The target is a DUF559 domain-containing protein from Actinomyces.

Target sequence: MVEAGAVKIMRGVYLQPAPRLAPWEQLREATLARAAAALHTHPSAVCLTHEAAAIAHGYTCLTTEPDIHIAVPKVPTGGRRPLPTLTYTAEDGHTFRGRKVSLVRSTRLPRSEEVDVVDGLRVTNPLQTAVDCACDLPAREAICIVDSIFCKTCEADRFTRNCLGPTPEELRATLLAMLERYPRRPGLRRARAVLAIASPFSESPGESILRWAVHAAGLPEAVPQLCWQSREDSSTFFLDLGWEARKLDLEFDGYVKYGGSEDLRAEKSREMRLRRDGWRIERFEWSEIKKPHELAARLTSLFPADVVRNARPVRDLWL

Starting minibinder sequence: SRSKTRFITGPDPDYYADVMTKAERELLRELLKKGGDPDISEEELEKVNKELRELQEKVKRKARQ

This is the structural model for those sequences.
Amino acid sequence: MVEAGAVKIMRGVYLQPAPRLAPWEQLREATLARAAAALHTHPSAVCLTHEAAAIAHGYTCLTTEPDIHIAVPKVPTGGRRPLPTLTYTAEDGHTFRGRKVSLVRSTRLPRSEEVDVVDGLRVTNPLQTAVDCACDLPAREAICIVDSIFCKTCEADRFTRNCLGPTPEELRATLLAMLERYPRRPGLRRARAVLAIASPFSESPGESILRWAVHAAGLPEAVPQLCWQSREDSSTFFLDLGWEARKLDLEFDGYVKYGGSEDLRAEKSREMRLRRDGWRIERFEWSEIKKPHELAARLTSLFPADVVRNARPVRDLWL
Amino acid sequence: SRSKTRFITGPDPDYYADVMTKAERELLRELLKKGGDPDISEEELEKVNKELRELQEKVKRKARQ
């Protein structure tokens, strides 16, 4: 029996945990509580930035316990300060310790018109959040957030490829133009590389990392959400990441599916139709996605020797 | 469903180790236990928050002396 009580999340700030949260909800609650506490304890802070801003907006983030970044006019002593480590409850009832998290204070201020308020939190708007993450996070982590921003901003239809919002090309051009405002900012090479490959069609971190790995290894460009129509009955299927001419399909399976018999039958039928048409299907899980160098090596092994000899790894995507 | 993260503020017993008495530390523990109860009413939570603010100001005043 764990005794109830408010949990310290920052000096003099205590979280009242919501009951009966799933582990991912506990982690999200902790992040948003730390974000709120950072703004509360720093009245001069302009806003949250980076991952906390992305999470507040509802964008997908690879890390579940990010550092908390705030933009402040002055940093009198040390810009990085450790926060209390938290303990969470797994679905089976055991506790697990979170990772070390820091409060990061920076004097790089957004323009005033680039600050939003989301659920009472001041945050950088989506475009500035994308720029900040693309410059400052490892490219593999940044692409997950940037793709999520593309997905929600473009509102693309995977059948027609039409967008209710800006096209991916328009959004990319806007973000690249924003980088010109910061000609001496660290991370511009990484940011340009991330923005060059950003797509609205990778709808999870796993899919984003698969596509990142293809580009980072210098392999031929794949199509996310490739539309394939069965010749047998004109049924339409979407492949997570595919090469039509090569008949190669990469699928991200986050966790082992324990579905009803109808879901399993449908997936087996889909796979059989693809294989009958000559498709090679490769499936990837989190354990593989989390090992970027091994992932790149496995992807490279799927291609003929002449393709591999000509592959030129994109150095800036490895930053 | 809530639109805001629910947290409370109070004195930090590690930061104020030199000035907080045993009685004050016990009061803090009691208030944090009450405030962390998921079934606490809004009225009782406001009472807890008021007592925590009062304790924090007392501790801050002692630290300045």

Every structure and change in binding described here is a computed prediction, not a measurement.

## Step 1: Two loop aspartates

Is the binder's D12->L + D37->E variant expected to keep, gain or lose binding? It is likely to lose a great deal, so the starting design remains the baseline.

Binder D12 forms a salt bridge with target K8, rests against R11 and hydrogen-bonds to the G12 backbone. Binder D37 uses its backbone to bond with target Q16. Leucine cannot replace aspartate's polar contacts, which may explain the loss, but the variant has no reliable pose and either mutation could contribute.

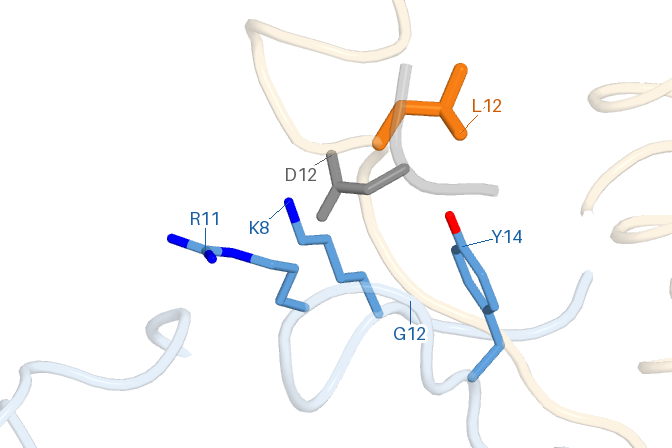
D12->L overlaid on the baseline pose, with the old side chain gray, the new one orange and target K8, R11, G12 and Y14 blue. These views use one predicted model apiece and draw its polar contacts as dashes; the text follows the consensus of the predictions, so the two can differ.

## Step 2: Positions 6 and 15

Does R6->E + Y15->G bind better or worse than the baseline? Far worse, by prediction, and both mutations are dropped.

Binder R6 lies against target Q16 and hydrogen-bonds to it, while binder Y15 leans on target R11. The pair reverses a charge and removes an aromatic ring. The variant cannot be placed confidently, and the two effects cannot be separated.

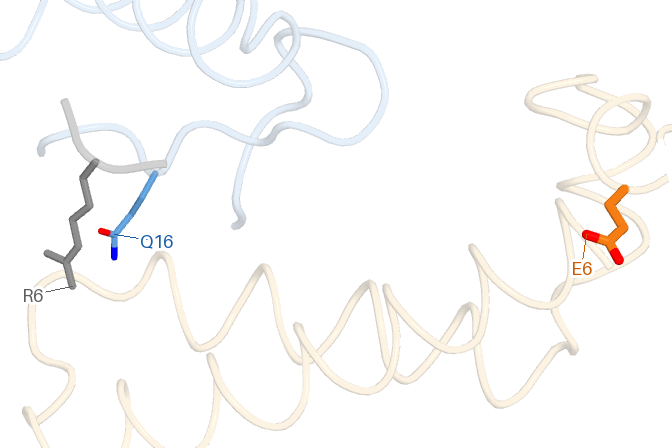
R6->E overlaid on the baseline pose, beside target Q16.

## Step 3: A ring in the first helix

After L32->F, how well does the binder bind? Less well, the prediction suggests, so leucine stays.

Binder L32 touches target Y14 and shares a backbone hydrogen bond with target A6. A bulkier, stiffer ring may fit poorly here, though there is no dependable pose to confirm that.

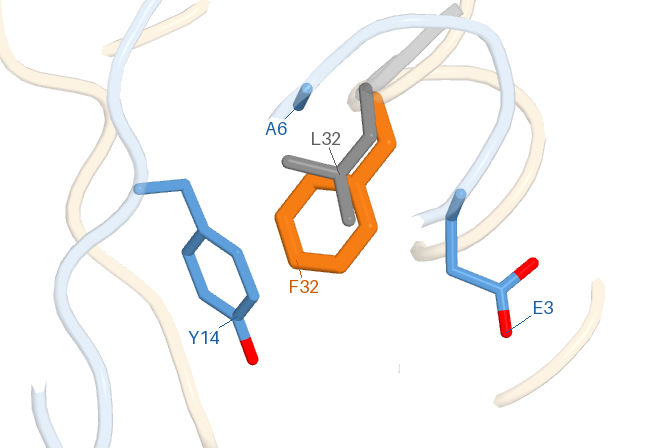
L32->F near target E3, A6 and Y14.

## Step 4: A hydroxyl on the strand

Does F7->Y help or harm binding? It is predicted to help greatly, and the variant becomes the baseline.

Binder F7 sits against target V13, A36 and H40, and tyrosine keeps the contacts with V13 and A36. Elsewhere, binder T9 now meets target H40, binder I8 reaches target Q16, and binder D39 forms a salt bridge with target R20. Binder R6 and D37 each give up a hydrogen bond to target Q16. The added hydroxyl has no evident bonding partner, so the benefit may come from a shift in how the binder sits.

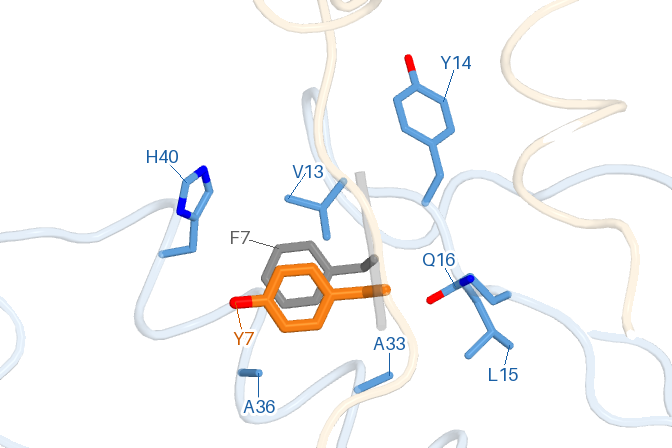
F7->Y among target residues including V13, A36 and H40.

## Step 5: Methionine on the strand

Is I8->M likely to strengthen binding? No, it is predicted to be about neutral, and the baseline keeps isoleucine.

Both residues touch target A6 and Q16 and pair with the backbone of target Y14. That pairing uses main-chain atoms, which may be why a flexible hydrophobic side chain can stand in for a branched one.

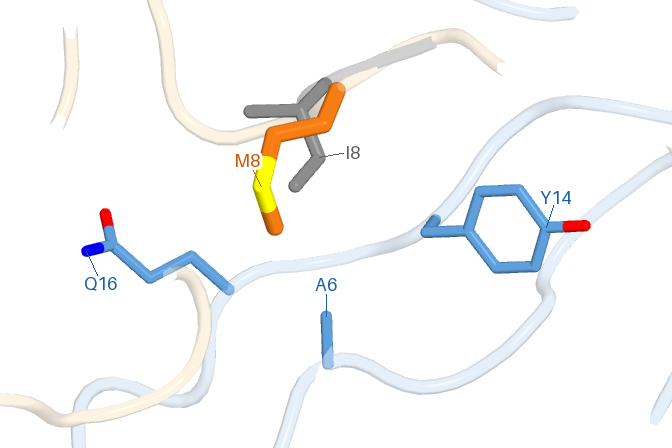
I8->M beside target A6, Y14 and Q16.

## Step 6: Histidine at position 12

Is D12->H expected to increase affinity? No, a large decrease is expected, so aspartate stays.

The variant has no trustworthy pose. Histidine is larger and usually uncharged, making it a poor substitute in binder D12's salt bridge with target K8, next to the positive target R11. A need for negative charge here would fit both this result and the leucine variant in step 1.

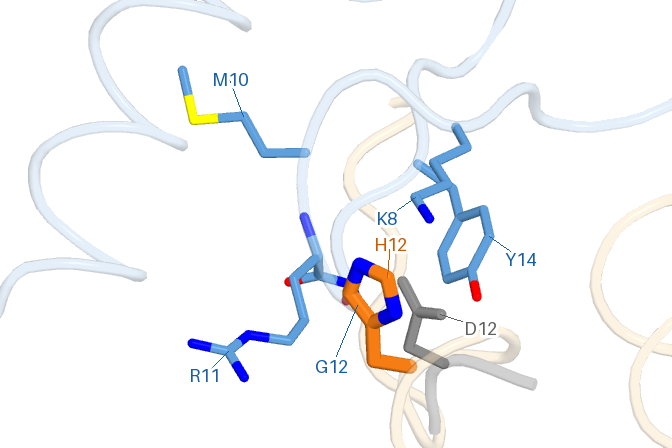
D12->H overlaid on the baseline pose, near target K8, R11 and G12.

## Step 7: The strand and the second helix

Should we expect I8->M + L45->F to keep, gain or lose binding? A gain is predicted, and both mutations enter the baseline.

Binder L45 only grazes target Q16, whereas the larger phenylalanine settles against it. Binder M8 keeps its backbone pairing with target Y14 but stops packing against A6 and Q16, and binder D37 recovers its backbone bond to target Q16. Since I8->M alone is neutral, F45 probably drives the gain, although it is not tested without M8.

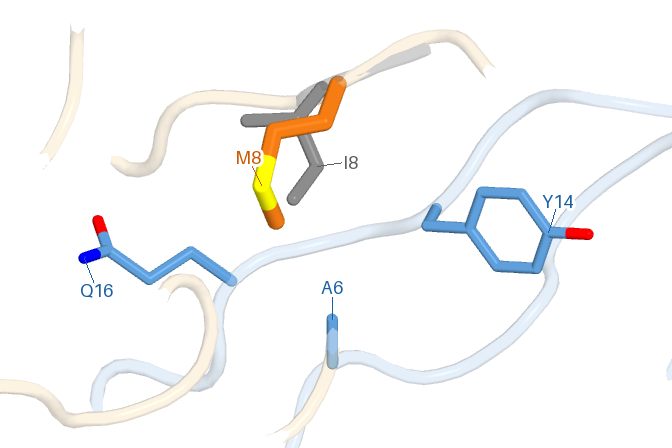
The I8->M half of the pair, with target A6, Y14 and Q16.

## Step 8: Histidine at position 36

Does G36->H bind better or worse than the baseline? Modelled binding drops sharply, and glycine is retained.

Binder G36, in the first helix, just brushes target G5, A6, Q16 and P17. Histidine presses against G5, A6 and P17 and hydrogen-bonds to the G5 backbone. Meanwhile, binder L32 picks up target E3 but loses its backbone bond with target A6. The added bulk may push the helix out of position, at a cost the new contacts cannot repay.

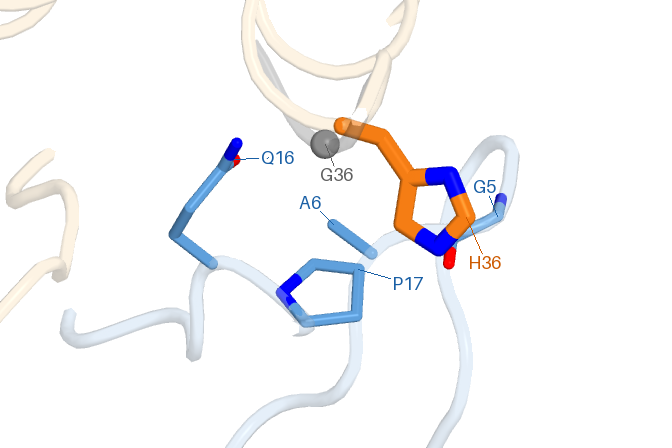
G36->H beside target G5, A6, Q16 and P17.

## Step 9: Proline before the strand

How well does the binder bind after R6->P? Much less well, according to the prediction, so arginine stays.

Proline preserves this loop position's backbone hydrogen bond with target Q16 and adds contact with target L15. These contacts do not explain the loss.

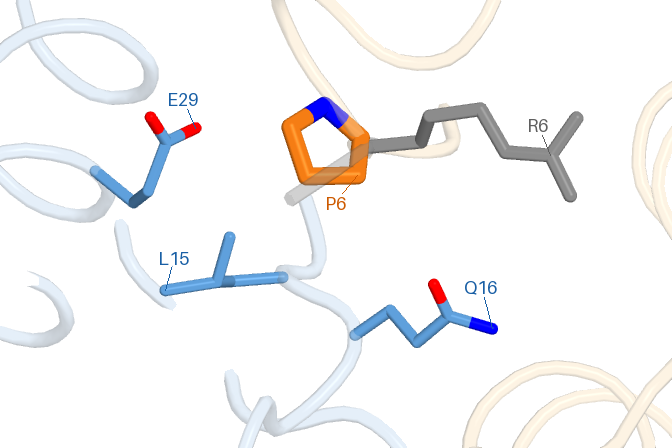
R6->P near target L15, Q16 and E29.

## Step 10: Leucine at position 36

Put plainly, does G36->L help or harm? It does heavy harm to predicted binding and is set aside.

Leucine lodges against target G5, A6 and Q16, which glycine hardly reaches. Binder L32 again gains target E3 and loses its backbone bond with target A6. Binder D37 also loses its bond to target Q16, and binder P38 leaves target P19. With polar histidine and nonpolar leucine both failing, size looks like the problem.

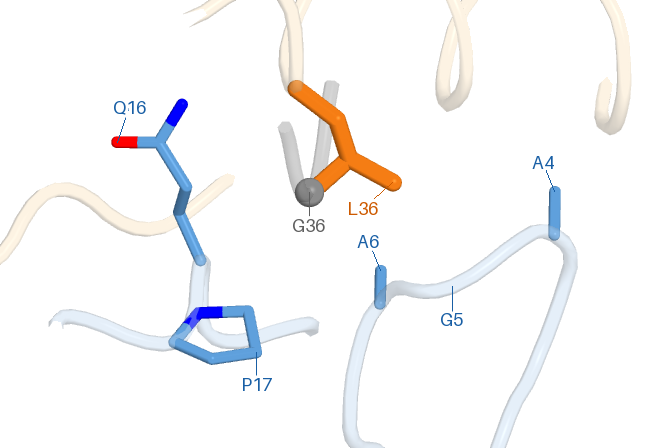
G36->L among target A4, G5, A6, Q16 and P17.

## Step 11: Two phenylalanines

Is Y7->F + G10->F likely to strengthen binding? No, it is predicted to weaken it severely, and the baseline stands.

Binder F7 adds target I9 and A33 to the contacts with V13 and A36, and binder F10 keeps the backbone bond with target G12. The following loop, however, loses its grip: binder P11 no longer bonds to target Y14, binder D12 loses its salt bridge with target K8, and binder Y15 leaves target R11. Step 4 suggests that removing the hydroxyl is costly, and replacing glycine may also strain the loop, but their shares are unknown.

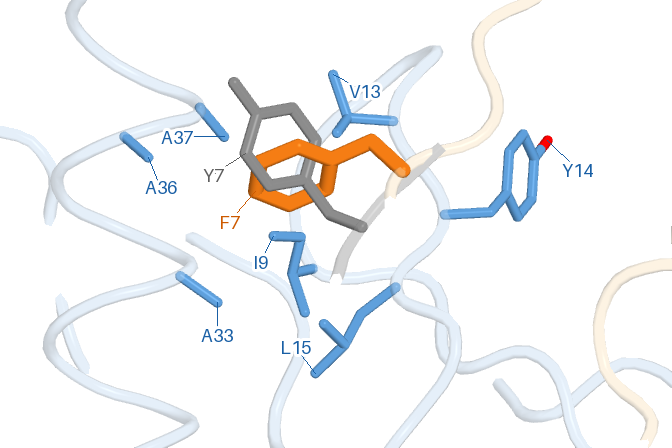
Y7->F among target residues including I9, V13, A33 and A36.

## Step 12: Position 32 on the current baseline

Is L32->F expected to raise affinity in this setting? No, a steep fall is expected, and leucine remains.

The ring keeps leucine's packing against target A6 and Y14 and adds A4, while binder R2 gains a salt bridge with target E29. Yet position 32 loses its backbone bond with target A6. Both mutations at binder G36 break that same bond, suggesting that it matters more than extra packing.

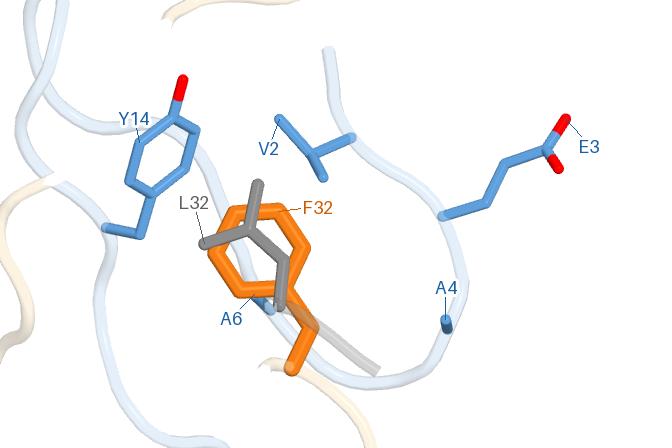
L32->F near target V2, E3, A4, A6 and Y14.

## Step 13: Both ends of the strand

Is R6->L + G10->N expected to keep, gain or lose binding? A large loss is likely, so neither mutation is kept.

Binder R6 and G10 flank the strand, bonding to the backbones of target Q16 and G12 respectively. Glycine's flexibility or arginine's charge may support that arrangement, but the variant's placement is uncertain and neither mutation can be singled out.

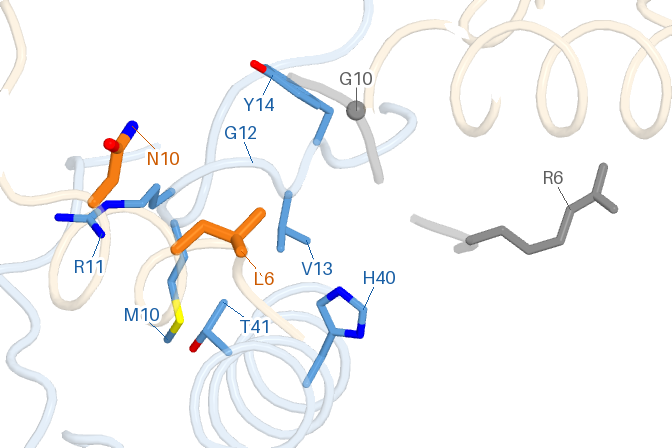
R6->L + G10->N overlaid on the baseline pose, with target residues including R11, G12, Y14 and H40.

## Step 14: Tyrosine at position 5

Does T5->Y bind better or worse than the baseline? Better: computed binding improves, and the mutation is carried forward.

Binder T5, in the loop before the strand, only skims target L15 and E29. Tyrosine reaches a hydrophobic patch formed by the target's L32, A33, A36 and L121, and hydrogen-bonds to the backbone of target D119. Binder K4 now touches D119 as well. A ring with a polar tip seems well suited to a greasy surface bordered by accessible backbone.

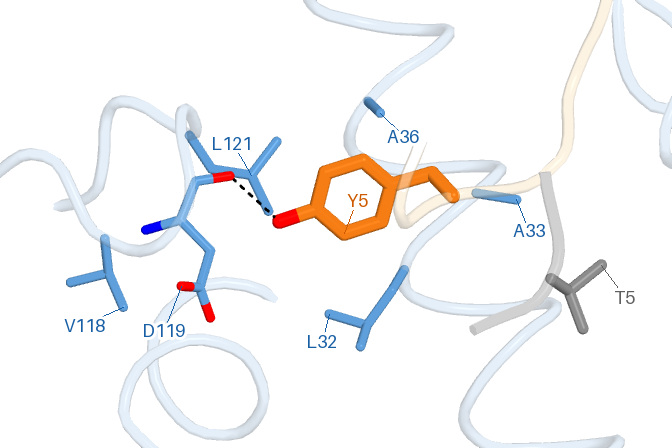
T5->Y with the old binder overlaid on the new pose, near target L32, A33, A36, D119 and L121.

## Step 15: An amide at position 37

After D37->N, how well does the binder bind? About as well as before, by prediction, so the baseline keeps aspartate.

Both residues hydrogen-bond to target Q16 through their backbone, which probably explains why removing this loop residue's charge matters little.

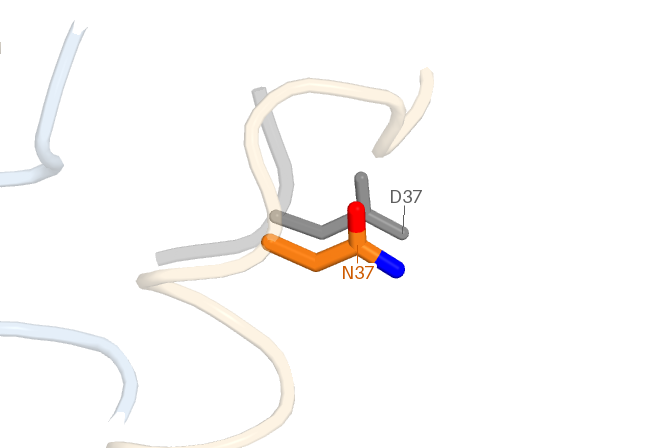
D37->N, with no target residue close enough to be drawn.

## What this target wants

The best design carries T5->Y + F7->Y + I8->M + L45->F and is predicted to bind far better than the start, with a confidently modelled interface.

Final sequence: SRSKYRYMTGPDPDYYADVMTKAERELLRELLKKGGDPDISEEEFEKVNKELRELQEKVKRKARQ

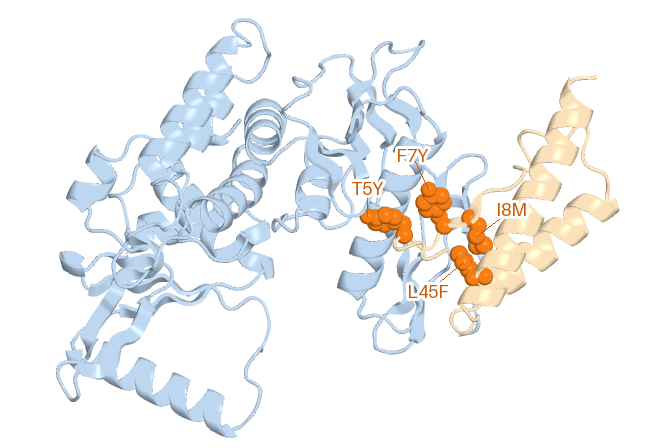
The final complex, with the target pale blue, the binder pale orange and side chains that differ from the start as orange spheres.

The predictions favor a binder whose positions 6, 8 and 10 pair with the backbone of target Q16, Y14 and G12. Around that pairing, they favor tyrosine at binder position 5 for the hydrophobic patch, tyrosine at 7 against target V13 and A36, and probably phenylalanine at 45 against target Q16.

They also favor keeping complementary charges, especially binder D12 beside target K8. In the final model, binder R6 pairs with target E29 and binder D39 with target R20. Binder position 8 accepts isoleucine or methionine, and 37 accepts aspartate or asparagine.

The changes to avoid are proline at binder position 6, loss of the acid at 12, and added bulk at binder L32 or G36, where extra contact comes at the expense of the backbone bond to target A6. Keeping binder G10 and Y15 is prudent, though they are only changed alongside other mutations.